Edits to an antibody Fv against an ABM domain-containing protein

The starting design is an antibody Fv whose heavy and light chains sit together on a loop-rich face of the target, an ABM domain-containing protein. Structures and outcomes alike come from computer prediction, with nothing measured in the lab.

Target: MMAQTPEPPYYAVIFTSLRTDGDQGYAEAAERMVELAREQPGFLGVESARGEDGLGITVSYWASEAAILAWKHHPEHSAIRERGRSTWYAACNTRVCKVERAYEFKQ

Starting design: VH: QVQLQESGPGLVKPSQTLSLTCSFSGFSFSGDVRPMGWIRQPSGKGLEWLAYISKKDFTFYNPSLKSRLTISKDTSKNQVSLKITSVTAADTAVYFCARIGNNSFDYWGQGTLVTVSS VL: DIQMTQSTSSLSASVGDRVTITCRASQRVNNVLAWYQQKPGKAVKLLIYYANLLQSGVPSRFSGSGSGTDYTLTISSLQQEDFATYFCQQGVDIPWTFGQGTKLEIK

In silico complex, binder last:
Amino acid sequence: MMAQTPEPPYYAVIFTSLRTDGDQGYAEAAERMVELAREQPGFLGVESARGEDGLGITVSYWASEAAILAWKHHPEHSAIRERGRSTWYAACNTRVCKVERAYEFKQ
Amino acid sequence: QVQLQESGPGLVKPSQTLSLTCSFSGFSFSGDVRPMGWIRQPSGKGLEWLAYISKKDFTFYNPSLKSRLTISKDTSKNQVSLKITSVTAADTAVYFCARIGNNSFDYWGQGTLVTVSS
Amino acid sequence: DIQMTQSTSSLSASVGDRVTITCRASQRVNNVLAWYQQKPGKAVKLLIYYANLLQSGVPSRFSGSGSGTDYTLTISSLQQEDFATYFCQQGVDIPWTFGQGTKLEIK
């Protein structure tokens, strides 16, 4: 599902991860994190995909860096990030980007 | 059709707690459940956002009022409530509940007047 | 806090006129900006979100524009039912804040 954002500028957070074997509560937790993110002040949208090799990319869009910081420090999100590092991910990284320009096409 | 209806005491004495309730109707329980919030408007003045509560019960408050505010919801009754403690004349206003989407308020109630007076 | 200023408190116009109402933010709000219509005794109505997106059910004579700190609501051909108070709101940072309002009156 493609996110619908306002005109730039805004911010994107790119979370790239490689899953470990087994679900171990991941699917439920991931769904809950998306639901919580959608309710945060300054949240603009989210897009996510995961390949068969366990590589996943989630991009979330935010109105301000302050909104990103508040989400990072949200207690439930902090707890899930810790559980991810101990259980679900063999590797991950996070990139915080400013979106300066955006272009779209529709058939 | 989505409708929001505020309910409040009308008159509250200073130092007491103001309690407000917002009821929804025309909305499916299995449908689009979104965050709900409260805004107030003192007579002849601008609008002031107070709080909102997420569908997962996370709360967000206007920092200038946070110590006096509590927002809650009762999903079985389709209601959202707001309490304001230690009220003064400055809390006299029309109080609105509203549904949140896209960092804005897409449906509003008609408002309920609350007067704080001795 | 981000202050939202509508420098014009009252504006007179006739049916059929093109009307513009302006809103200025004390800092950039990155197009996370909404416009509302308020009439006495009626529920407040959302017109525009994300600066230029028309809310479902709102007539196409309403449009929004602007970027950064300066935003405009335009009514292309004023109708009798459009006499109301209009205000803007930023949704970038908590607390979400509103402009003071611009009352549109019959000339």

Residues are numbered sequentially along each chain, not by an antibody scheme. The heavy chain gathers around target E39, at the end of a helix, and follows the next loop to target F43. Both chains rest against target P41, and the light chain also reaches the target's N-terminal stretch and its loop at A63 and S64. Each candidate makes one edit to the working design, meaning the best design so far.

The first candidate is light Y50->E, replacing a CDR-L2 tyrosine that lies against target P6 and L44. For this variant, the predicted affinity declines, and the tyrosine stays. The candidate cannot be placed reliably on the target, but a charged carboxylate is probably a poor partner for two nonpolar side chains.

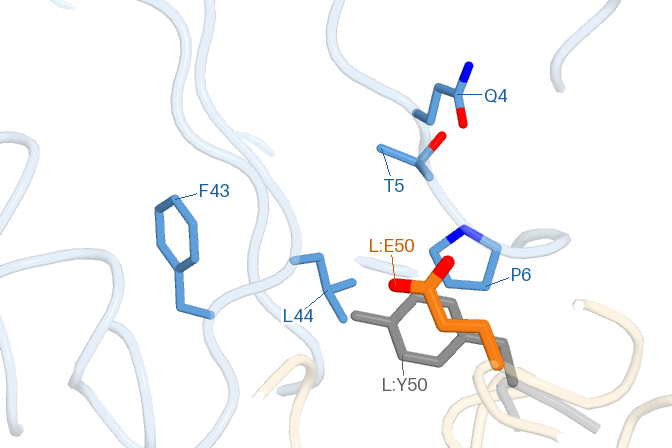
Light Y50->E near target T5, P6 and L44, with the old side chain in gray, the new one in orange and target residues in blue. Dashes in these pictures mark polar contacts in a single prediction; the discussion ignores those that don't recur across predictions.

Light L53->R changes a leucine in the same loop that has no consistent contact with the target. With this edit included, the binder is predicted to outbind the working design, and the arginine is carried forward. It donates a hydrogen bond to the backbone of target T5. Its length and polar tip likely let it use a group that leucine cannot bond with.

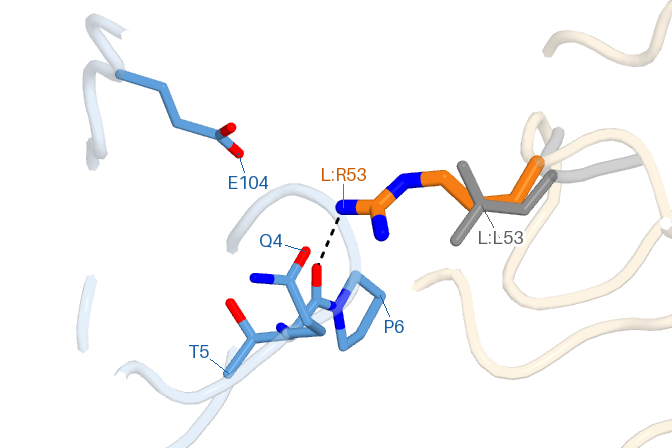
Light L53->R near target Q4, T5, P6 and E104.

Light Y50->V puts a small branched side chain in place of the ring, which now covers target T5, P6 and L44. The variant's modelled binding falls far below that of the working design, and the edit is dropped. No dependable binding arrangement emerges. Valine is nonpolar but presumably too short to span this patch.

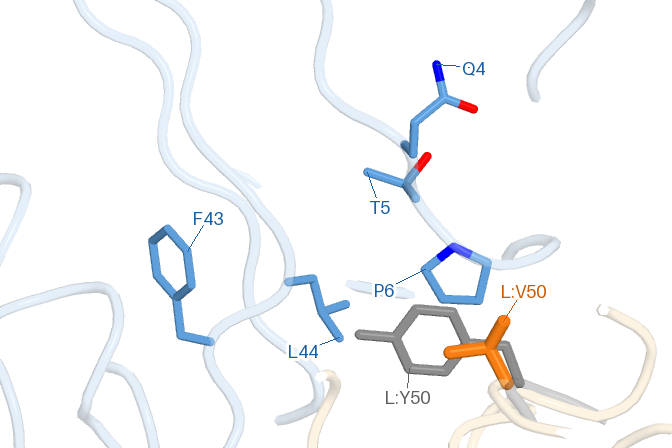
Light Y50->V near target T5, P6 and L44.

Heavy P35->N alters a CDR-H1 proline that touches target E39 in the starting design but has no regular contact in the working design. There is reason to expect stronger binding, and the edit is kept. The asparagine only grazes target R38 and E39, while its neighbour, heavy R34, now lies against both and forms a salt bridge with the glutamate. The benefit may be indirect, with the loss of proline's rigid ring letting the loop settle differently.

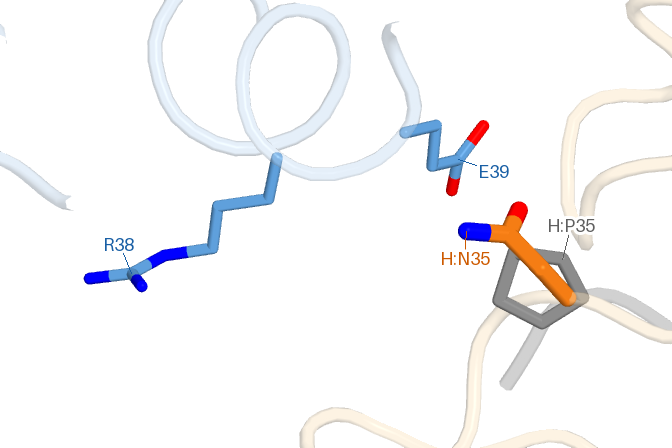
Heavy P35->N near target R38 and E39.

In CDR-H2, heavy S54->R replaces a serine that sits against target E39 and hydrogen-bonds to it. In the prediction, the edit appears to compromise binding severely, so serine remains. The candidate has no trustworthy placement. Although arginine complements glutamate in charge, it is probably too bulky for a spot where a small hydroxyl already reaches its partner.

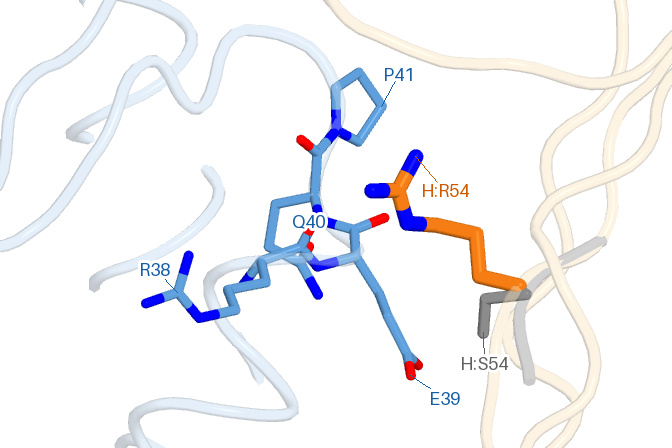
Heavy S54->R, laid onto the earlier design's pose, near target R38, E39, Q40 and P41.

Light N30->W changes a CDR-L1 asparagine that touches target P9 and hydrogen-bonds to the backbone of target A63. Assessed by computation, the binder greatly underperforms the working design and is set aside. Its position on the target is uncertain. Tryptophan likely gives up the backbone bond and crowds the space between two target loops.

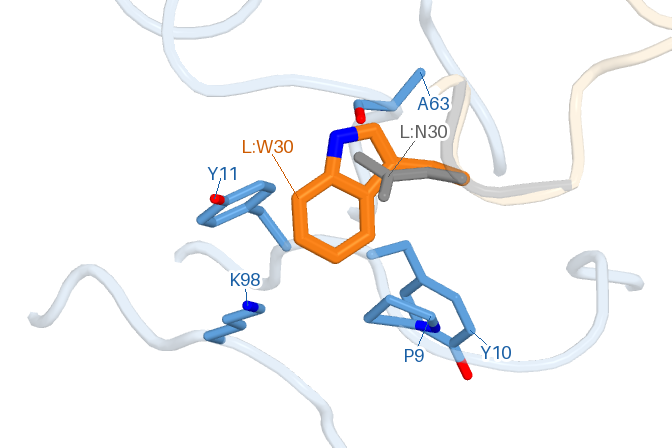
Light N30->W, laid onto the earlier design's pose, near target P9, Y11 and A63.

Heavy R34->K exchanges one positive residue for another, where arginine lies along target E35, R38 and E39 and forms salt bridges with both glutamates. The predicted affinity declines, and arginine stays. Lysine holds no lasting contact, which suggests that charge alone is insufficient here and that arginine's broad, flat guanidinium group contributes to the fit.

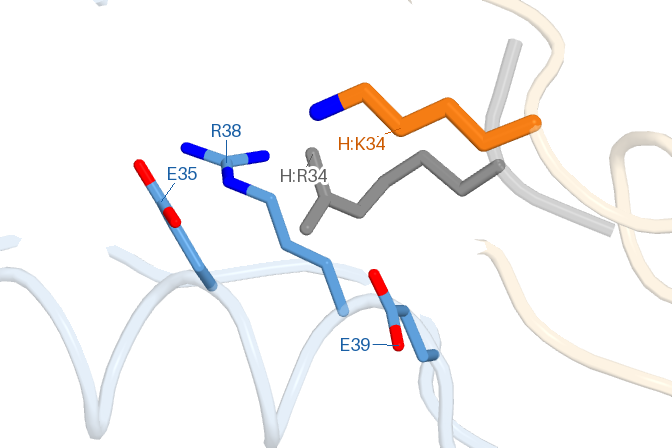
Heavy R34->K near target E35, R38 and E39.

Heavy N103->V replaces the CDR-H3 asparagine that hydrogen-bonds to the backbone of target G42 and F43. With valine present, the binder is expected to fall far short of the working design, and the edit is rejected. Valine merely brushes target G42, F43 and L44, and heavy R34 loses its packing and salt bridge with target E39. The exposed backbone apparently needs a polar partner, and losing it may unsettle neighbouring contacts.

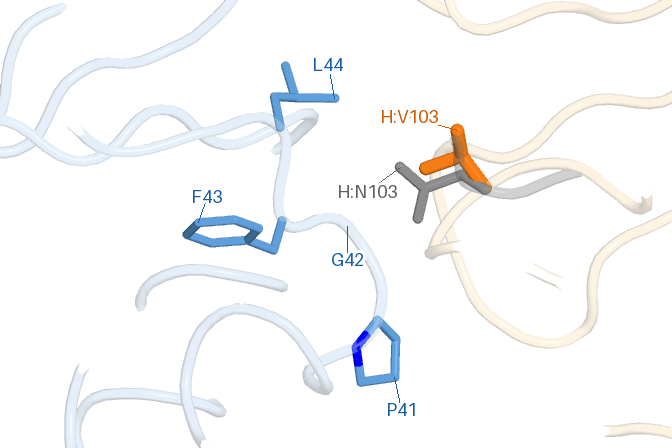
Heavy N103->V near target P41, G42, F43 and L44.

Light N52->V makes the same substitution at a CDR-L2 residue that only skims target E7. The variant's predicted binding parallels that of the working design, which is left unchanged. Valine finds no regular partner, while heavy N103 gains some packing against target G42. This asparagine, at the edge of the interface, seems to have little to lose.

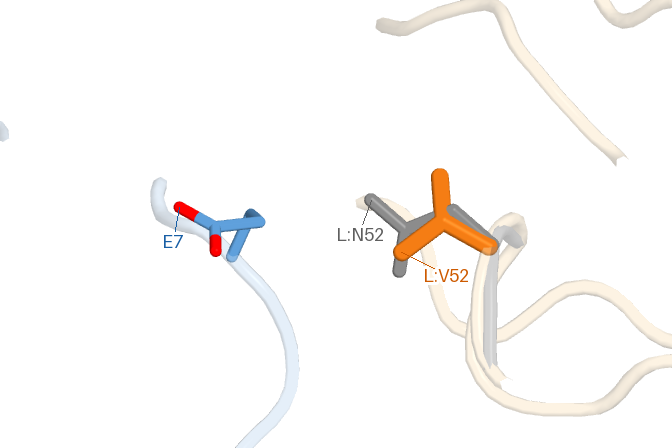
Light N52->V near target E7.

Heavy F58->N removes a CDR-H2 ring that rests on target L36, Q40 and H74. Binding is expected to be stronger, and this candidate becomes the working design. The asparagine hydrogen-bonds to target E39 and H74. Elsewhere, heavy K56 gains packing against target E35 and heavy N103 against target G42, while heavy R34 loses its salt bridge to target E39. On this partly polar surface, directed hydrogen bonds plausibly outweigh the lost ring contacts.

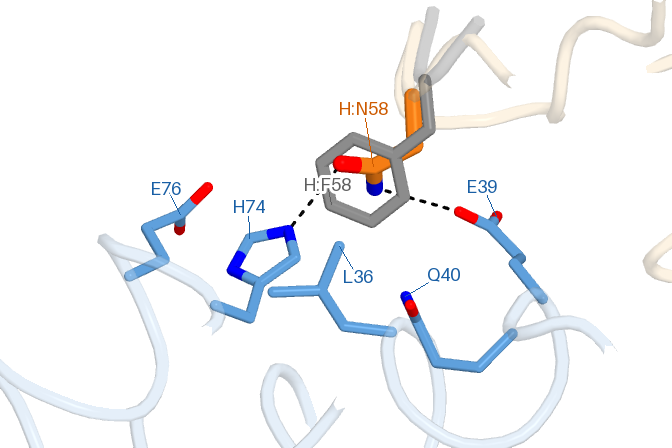
Heavy F58->N near target L36, E39, Q40 and H74.

Two residues along, heavy F60->N replaces a phenylalanine lying against target Q40 and P41. As modelled, the edit appears to weaken binding, and it is not kept. Asparagine still touches target P41, but it loses the glutamine contact and gains no hydrogen bond. Here the smaller amide seems to give up surface with nothing in return.

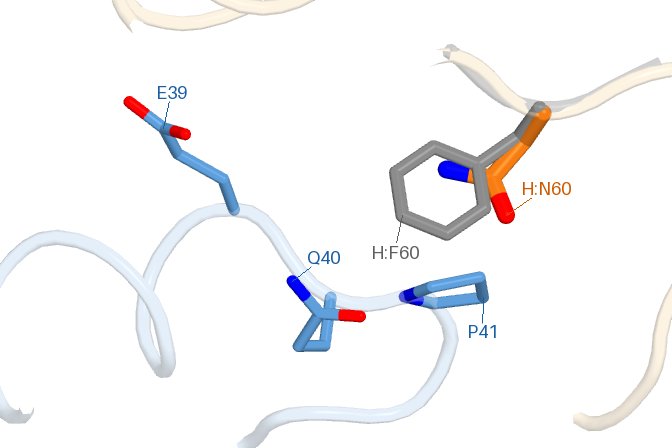
Heavy F60->N near target E39, Q40 and P41.

Light W96->L changes the CDR-L3 tryptophan that also meets target P41. The binder is predicted to underperform the working design by a wide margin, so tryptophan stays. Leucine makes no persistent contact. Heavy Y52 also loses its bond to the backbone of target E39 and its contact with target P41, and heavy K56 leaves target L36. The large indole may therefore both cover the proline and support the heavy chain's position.

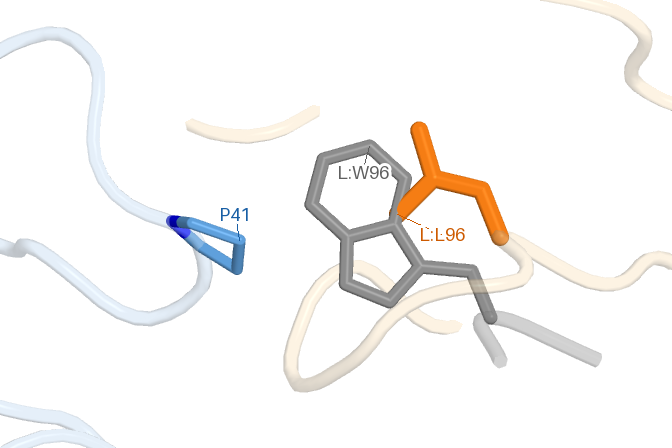
Light W96->L near target P41.

Light Y50->V is now made in the current working design, where the tyrosine still spans target T5, P6 and L44. The computed affinity declines, and the edit is dropped. This time the contacts can be read: valine keeps only target P6, supporting the idea that it lacks reach.

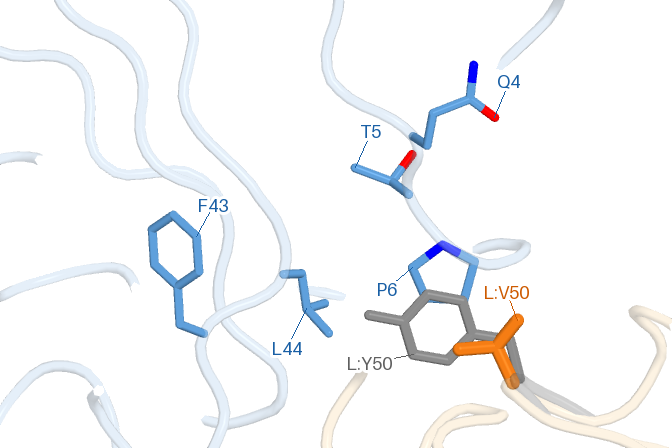
Light Y50->V beside target T5, P6 and L44.

Light Y50->L offers a longer aliphatic side chain to the same three target residues. With leucine included, the binder is expected to trail the working design, which keeps its tyrosine. Leucine too touches only target P6. Taken together, glutamate, valine and leucine suggest that this patch favors the breadth of a ring and that nonpolar character is not enough.

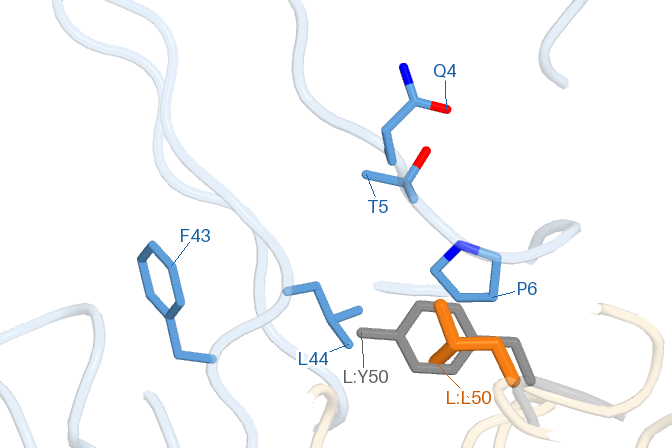
Light Y50->L near target T5, P6 and L44.

Heavy K56->S shortens a CDR-H2 lysine that lies along target E35, L36 and E39, bonds to the last through its own backbone, and sits near the positive charge of target R32. The variant's predicted binding surpasses that of the working design, and serine is carried forward. It keeps the backbone bond and adds hydrogen bonds to target R32 and E39, although heavy N58 loses its bond to target E39 and heavy F60 its contact with target Q40. Trading repulsion between like charges for hydrogen bonds is the likely benefit.

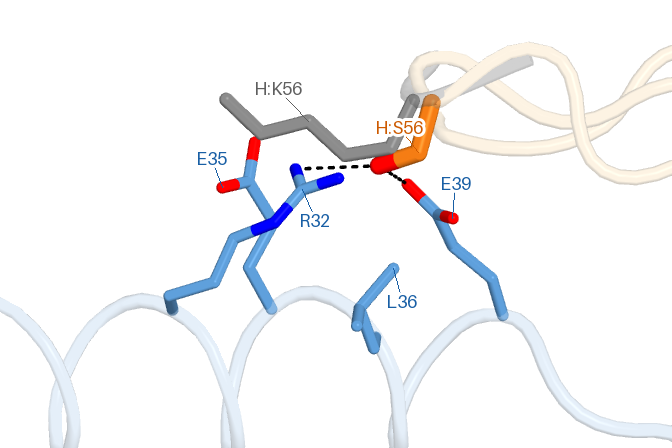
Heavy K56->S near target R32, E35, L36 and E39.

Heavy R34->Y replaces the arginine, which now forms a salt bridge with target E35 and rests against target R38 and E39. There is reason to expect binding that is neither stronger nor weaker, so arginine is retained. Tyrosine has no stable contact, but heavy V33 now meets target R38. That may compensate, or the edited CDR-H2 may make arginine less important than it is in the lysine comparison. The contacts do not settle the question.

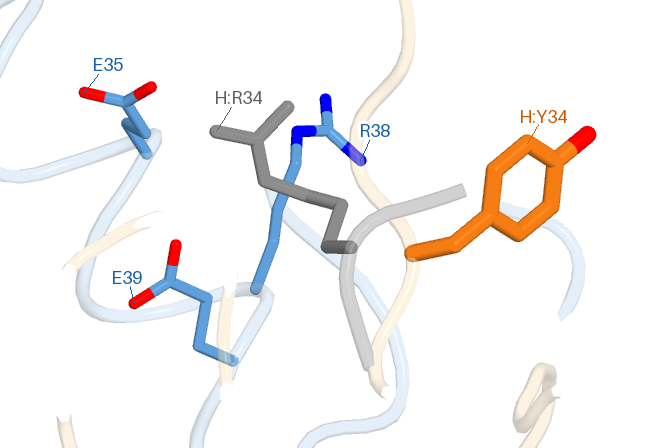
Heavy R34->Y near target E35, R38 and E39.

Light D93->L changes a CDR-L3 aspartate that hydrogen-bonds to target S64. The edit appears neutral in the prediction and is not adopted. Leucine makes only glancing contact with target S64 and A66. The lost bond probably adds little, as is common where water can serve as an alternative partner.

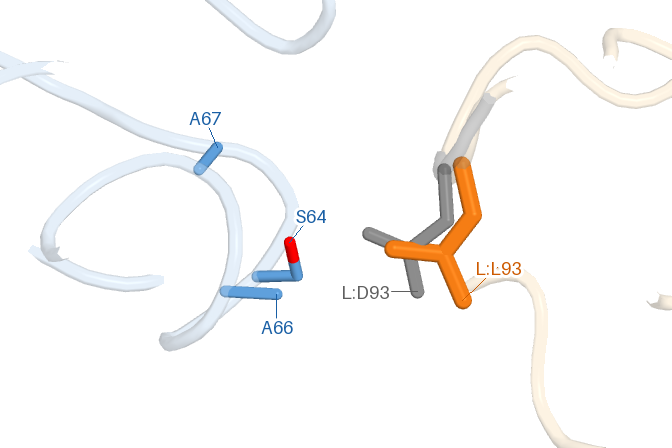
Light D93->L near target S64, A66 and A67.

Light G91->H adds a side chain to a CDR-L3 position in faint contact with target G42. As modelled, the binder underperforms the working design, and glycine stays. Histidine gains no consistent contact, heavy N103 loses its backbone bond and packing with target G42, and heavy N35 loses a bond it now makes to the backbone of target E39. The added bulk may displace the neighbouring heavy chain loops.

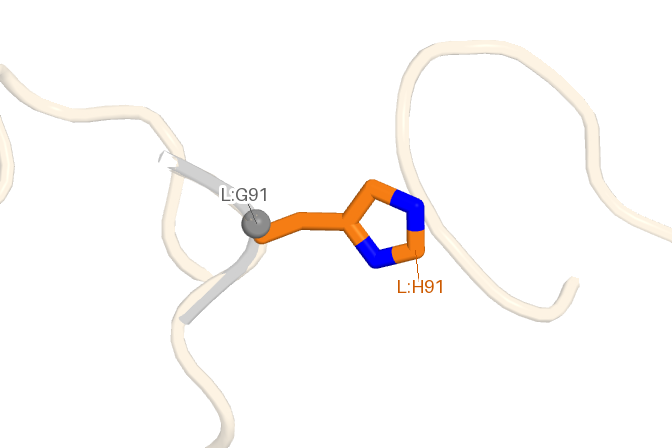
Light G91->H, with no target residue close enough to be drawn.

The best design of the series combines heavy P35->N, F58->N and K56->S with light L53->R. It is predicted to bind far better than the starting design, and its interface is modelled with confidence.

Final design: VH: QVQLQESGPGLVKPSQTLSLTCSFSGFSFSGDVRNMGWIRQPSGKGLEWLAYISKSDNTFYNPSLKSRLTISKDTSKNQVSLKITSVTAADTAVYFCARIGNNSFDYWGQGTLVTVSS VL: DIQMTQSTSSLSASVGDRVTITCRASQRVNNVLAWYQQKPGKAVKLLIYYANRLQSGVPSRFSGSGSGTDYTLTISSLQQEDFATYFCQQGVDIPWTFGQGTKLEIK

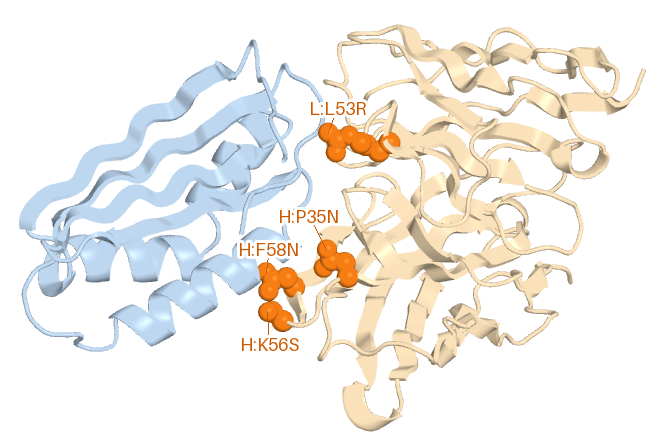
The whole final complex, with the target in pale blue, the binder in pale orange and the side chains that differ from the start as orange spheres.

Around target E39, the predictions favor compact polar side chains. Heavy S54 and S56 bond to that glutamate, heavy N35 joins heavy Y52 in bonding to its backbone, and heavy N58 reaches target H74. Positive charge is no general answer to this acidic residue: arginine is disfavored at heavy 54, and lysine ranks below serine at heavy 56, close to target R32.

At the target's prolines, the predictions favor aromatic rings, with heavy F60 and light W96 on target P41 and light Y50 across target T5, P6 and L44. Every smaller replacement tried at these positions lowers predicted binding. Exposed target backbone is best met by hydrogen-bonding side chains: heavy N103 for target G42 and F43, light N30 for target A63, and light R53 for target T5.

The predictions also argue against bulk at light 30 and 91 and against valine at heavy 103. Heavy 34 is less clear-cut, with arginine ahead of lysine in one setting and level with tyrosine in another, while light 52 and 93 each tolerate the nonpolar replacement tried.